Side-chain substitutions in a minibinder against DsbA

The target was DsbA from Rhodobacterales, a periplasmic thiol:disulfide interchange protein.

Target sequence: MDRRYFLVAGAAAIAAGGAYFWPANSTTSLPGLGAANAQEAGEVDTSIVAEMSLGDPNAPVTVVEYASYTCPHCRSFHENTFKDIKAAYIDTGKVHFIYREVYFDRFGLWAAMVARCGGPERYFALADMIYAQQSDWARGDTPTVIVDKLKKIGLTAGLTPDELDACMQNEDMARAMVAVFQENSERDSIRSTPSFLINGDLVAGDKSFEEFSALLDEKLG

Starting 65-residue minibinder: MKITKRRMIDFLIRAALSILRGEEDDPDVPENILFVFSDGKPVYYVLWNSGAYDRYDEDSFVPNQ

In silico complex, binder last:
Amino acid sequence: MDRRYFLVAGAAAIAAGGAYFWPANSTTSLPGLGAANAQEAGEVDTSIVAEMSLGDPNAPVTVVEYASYTCPHCRSFHENTFKDIKAAYIDTGKVHFIYREVYFDRFGLWAAMVARCGGPERYFALADMIYAQQSDWARGDTPTVIVDKLKKIGLTAGLTPDELDACMQNEDMARAMVAVFQENSERDSIRSTPSFLINGDLVAGDKSFEEFSALLDEKLG
Amino acid sequence: MKITKRRMIDFLIRAALSILRGEEDDPDVPENILFVFSDGKPVYYVLWNSGAYDRYDEDSFVPNQ
């Protein structure tokens, strides 16, 4: 039918995406539903998704956090535990920390697009602001209000309206981000947020500083 | 109901970008996607502007072919 995806069609020069053939003949079955799409348009280039990390890449312990910007327990960990873990273990070279996004809906995806908009160097500063203001932006009365509040966080962080508009409309990046999320969460058997891999060992749930530091010390010992 | 991972990504991206592009009234664009863990397994709900929804669990996914 005419369900062409109009990022291309926004130019009105429609490559009518051979998705319709007039039904005059039975057509030979295409080599799979996405032979051309799987080879070209259907494959997602995930290499454009930067890994968001802190600390020494050669640290003896690697921690991967899986978290959603819409998850209240993720905010709790970020506010009550992460900052002390950063000071005691990440900033001291004991832990290499990797943050991996989980998207429960479009709101978490929007938050992540804002957080990534200033590049890796600004990511964690934006993540701090997004978590600190979660109860405000995530409870917006309409999706438009939620977008506006997230953009305001970006503006406060020094991004321009044009940069934010471009980032949040970047379909190739958004597709890559979701593909990375799906691949990583399936591979690592993520079933809740926050969840952590500590040198590959899966640990689920919001943890106190005392609980989390004990887990790290065991790996360091 | 069966779906590919690529089609689910398309639904989420279009739902996310529709507000930004003024396309939220297009009947072929979902209002939202909701991803949840149910009994430790991923489940997706595609929410439509009509108020209808479609549920996809891990058995609903077929290869991107």

The site combined helices and loops. The binder's first helix lay across target Arg106, Trp110 and the stretch from Met168 to Glu186, while its first strand ran beside target Phe104 toward Arg191. All structures and binding outcomes here were computed, and none was measured.

1. I13Y/A16K pushed predicted binding sharply downward. Binder Ile13 had rested against target Glu171, Ala174 and Arg175, and binder Ala16 had made a backbone hydrogen bond to target Trp110. The variant could not be placed reliably. Both replacements were bulkier, suggesting crowding, but neither could be blamed individually.

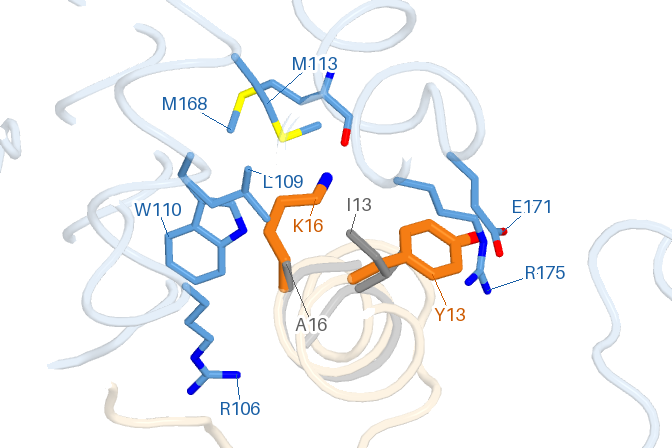
I13Y/A16K on the earlier pose near target Trp110, Glu171 and Arg175, with old side chains gray, new ones orange and target residues blue. The close-ups each come from a single predicted structure, whose polar contacts are dashed; the discussion ignores those that don't recur across predictions.

2. In the predictions, F37A appeared to compromise binding relative to the start. The binder's ring had nestled against target Phe104, Ile190, Arg191 and Ser192. Alanine probably left that space unfilled, although no dependable pose emerged to confirm it.

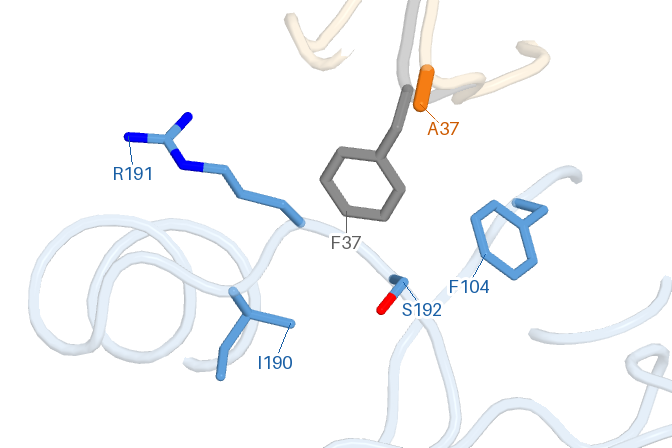
F37A on the earlier pose, with target Phe104, Ile190, Arg191 and Ser192.

3. In the presence of A16E/F35Y, modelled binding appeared diminished. Binder Ala16 had bonded to target Trp110, while binder Phe35 had touched target Phe104 and Phe181. With the pose uncertain and two residues changed, the cause was unresolved, and the starting design stayed.

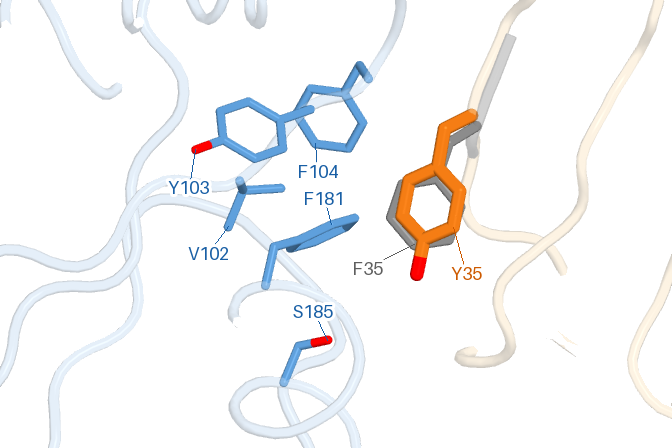
F35Y on the earlier pose, near target Phe104 and Phe181.

4. With F35Y alone, the binder was predicted to bind more tightly, becoming the best design so far. Tyrosine preserved the backbone hydrogen bond with target Phe104 and the aromatic packing. As the pose shifted, binder Arg6 bonded to the backbone of target Gly42, and target Arg191 gained packing from binder Pro42 and a salt bridge from binder Glu58. This implicated A16E in the previous loss, perhaps for forcing charge into a tight, nonpolar spot.

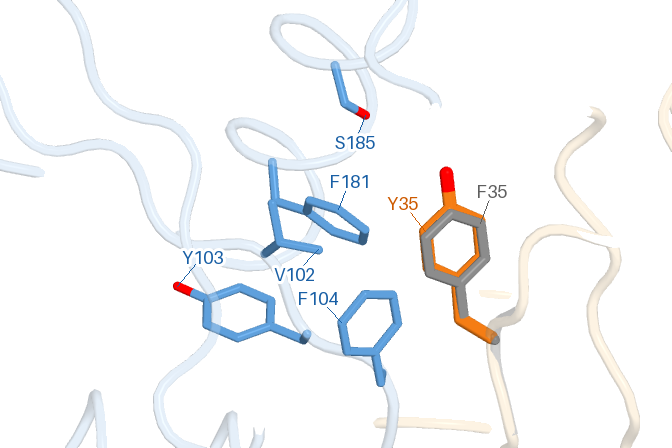
F35Y in the new pose, with target Val102, Phe104 and Phe181.

5. Predicted affinity after Y56V stood far below that of the best design so far. Neither residue, on the binder's third strand, touched the target steadily, yet binder Arg6, Ile9 and Leu12 all lost contacts. The tyrosine may have supported the fold that positioned their helix.

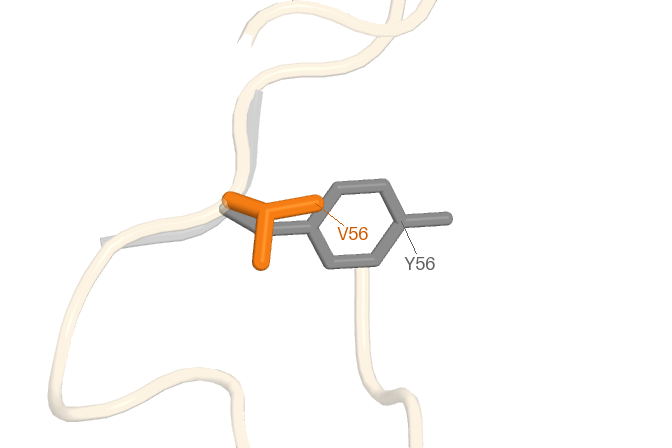
Y56V in the new pose, with no target residue close enough to draw.

6. It would seem that Q65K left computed affinity where it was, and it was not kept. The binder's last residue had no lasting partner in either form. Binder Arg6 also let go of target Gly42, suggesting that this contact was dispensable.

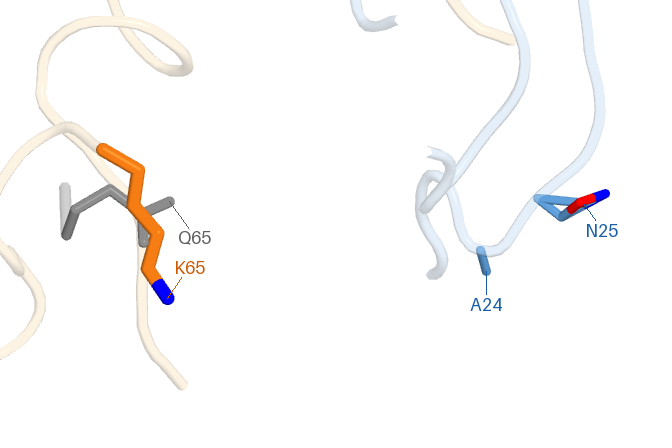
Q65K near target Ala24 and Asn25.

7. L17K drove predicted binding steeply downward. Binder Leu17 had packed against target Glu171, and lysine formed a salt bridge with it instead. Even with another new bridge, from binder Arg6 to target Glu43, the trade was poor. Charge pairing may not have repaid the cost of losing nonpolar packing and stripping water from lysine.

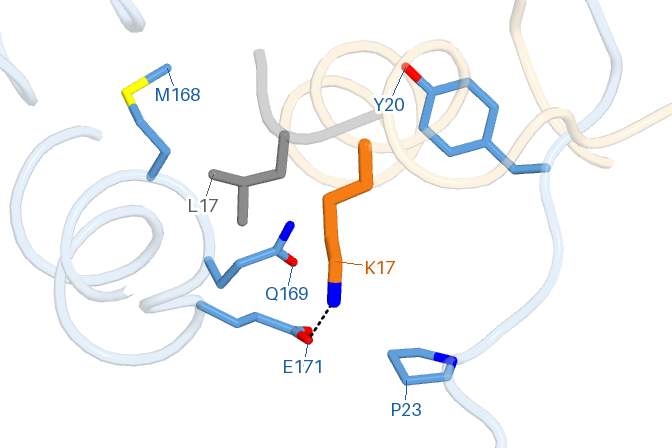
L17K beside target Met168, Gln169 and Glu171.

8. By the calculations, Y35N appeared to weaken binding severely. Asparagine kept the backbone bond and packing with target Phe104 but lost target Phe181, and the binder shifted to touch target Phe6 and Pro23. An aromatic ring seemed necessary to span Phe104 and Phe181.

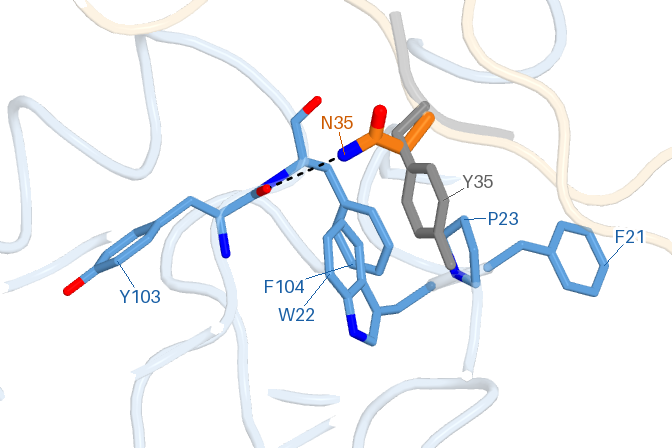
Y35N in the new pose, with target Pro23, Tyr103 and Phe104.

9. With Y56K present, modelled binding appeared greatly diminished, and no reliable pose was found. Binder Tyr56 had no steady target contact to lose. That neither valine nor lysine could replace it again suggested a structural role.

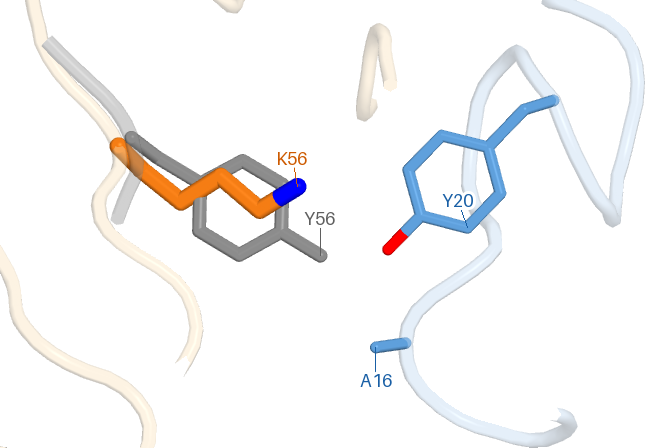
Y56K on the earlier pose, near target Ala16 and Tyr20.

10. Once I3W was introduced, the binder was expected to bind far more loosely. This loop position engaged the target steadily in neither form. The pose moved, separating binder Arg6 from target Gly42 and binder Pro42 from target Arg191, but these changes did not clearly explain so large a drop.

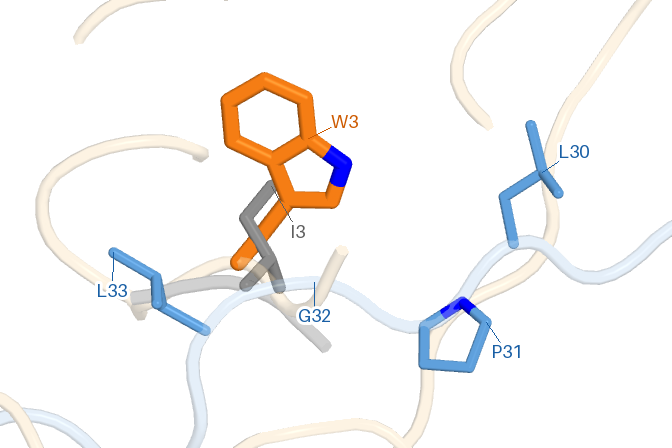
I3W in the new pose, near target Leu30, Pro31 and Leu33.

11. Computed affinity after I13V stood far above that of the best design so far, and the substitution was carried forward. Valine, one carbon smaller, kept target Ala174 and Arg175 but released Glu171, while binder Ile19 reached target Thr144. The trimmed side chain may have let the helix settle better, consistent with the crowding suspected in round 1.

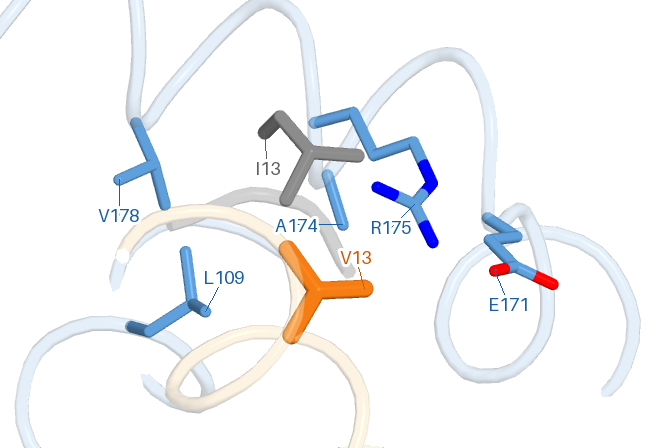
I13V among target Glu171, Ala174 and Arg175.

12. L12M/I33V seemed to leave predicted affinity higher, and both were kept. Binder Met12 retained target Val178 and exchanged Arg106 and Leu109 for Phe181, an aromatic partner suited to its flexible, sulfur-containing chain. Binder position 33 only grazed the target either way, and binder Ala15 lost its backbone bond to target Arg106. Neither substitution was tested alone.

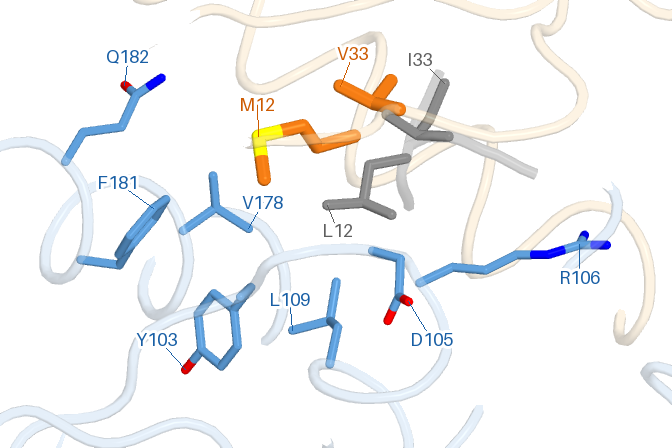
L12M/I33V with target Arg106, Leu109, Val178 and Phe181.

13. L20F/S38E pushed modelled binding upward, giving a new best design. Binder Phe20 kept leucine's contacts with target Met168 and Gln169 and added Val147, while binder Ala15 regained its bond. Binder position 38 had no stable partner before or after. Broader hydrophobic packing was a plausible cause, though the glutamate may have contributed.

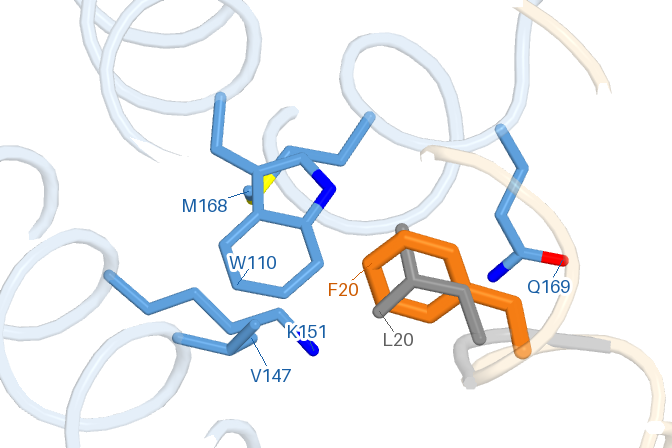
L20F in the new pose, with target Val147, Met168 and Gln169.

14. According to the predictions, M1Q appeared neutral and was set aside. Neither version of the binder's first residue held on to the target. The bond from binder Arg6 to target Gly42 returned without evident benefit.

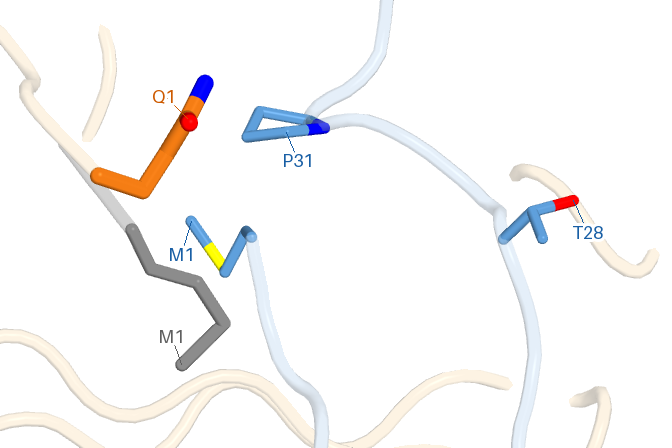
M1Q near target Met1, Thr28 and Pro31.

15. In the presence of R7K/I9R, computed binding appeared unaffected, so neither was retained. Binder position 7 lost only a glancing contact. Binder Arg9 still packed against target Arg175, Val178 and Ala179, presumably through its hydrocarbon stem, although both it and binder Tyr44 lost touch with target Gln182.

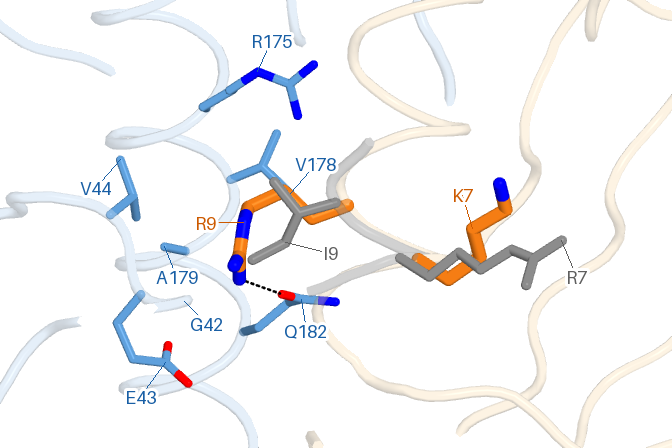
R7K/I9R with target Arg175, Val178, Ala179 and Gln182.

16. With M12A/L34F, the binder was predicted to bind much as before, and the pair was dropped. Binder Ala12 kept target Val178 but lost Phe181, while binder Phe34 turned a marginal contact into packing against target Phe21 and Asp105. A loss and a gain may have cancelled, or both may have mattered little.

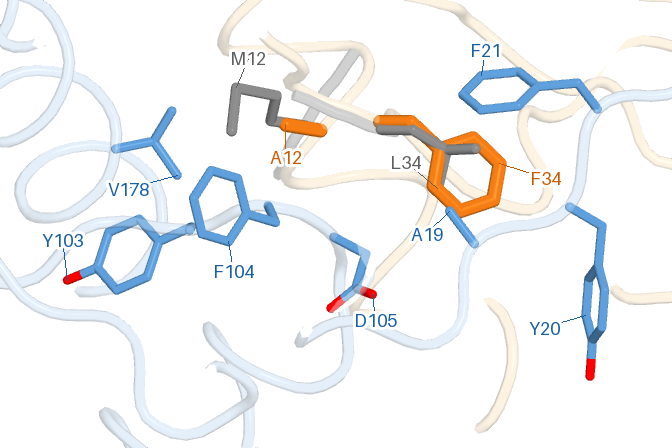
M12A/L34F near target Phe21, Asp105 and Val178.

17. Expected affinity after R6E/I9Q stood level with that of the best design so far, which remained in place. Binder position 6 only skimmed the target with either charge. Binder Gln9 kept target Val178 and Ala179, lost Arg175 and hydrogen-bonded to Gln182, suggesting room for a polar tip.

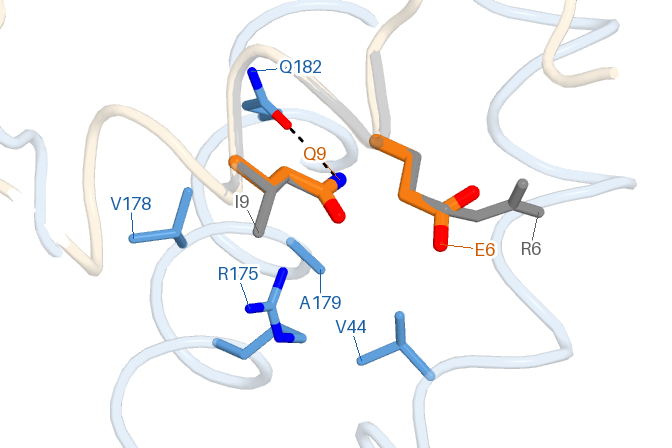
R6E/I9Q in the new pose, with target Arg175, Val178 and Gln182.

The best design overall came from round 13. It carried L12M/I13V/L20F/I33V/F35Y/S38E and was predicted to bind far better than the start.

Final sequence: MKITKRRMIDFMVRAALSIFRGEEDDPDVPENVLYVFEDGKPVYYVLWNSGAYDRYDEDSFVPNQ

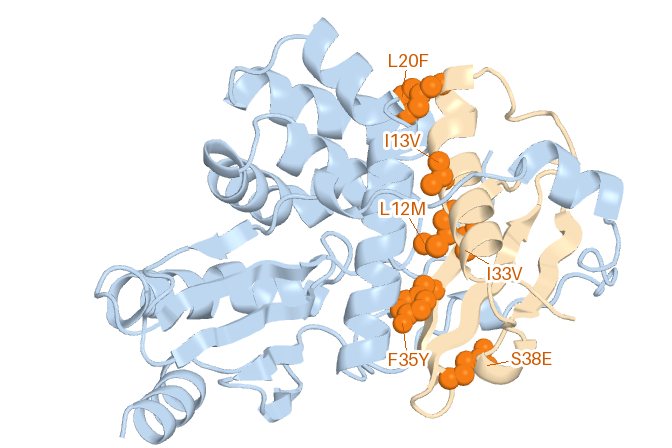
The final complex, with the target pale blue, the binder pale orange and side chains that differ from the start as orange spheres.

On the binder's first strand, the predictions favored aromatic rings: Tyr35 against target Phe104 and Phe181, and Phe37 against the loop around target Ile190. Along the binder's helix, they favored compact Val13 and Ala16 and nonpolar Leu17, along with Met12 and Phe20, each supported only as part of a pair. Salt bridges from binder Lys5, Asp10 and Arg21 to target Glu186, Arg175 and Glu171, respectively, flanked this packing but were never varied.

The binder's terminal residues and positions 6, 7 and 9 tolerated the changes tried. The predictions argued against bulk at 13, long charged side chains at 16 or 17, and removing the rings at 35 or 37. They also favored leaving binder Ile3 and Tyr56 alone, even though neither steadily touched the target.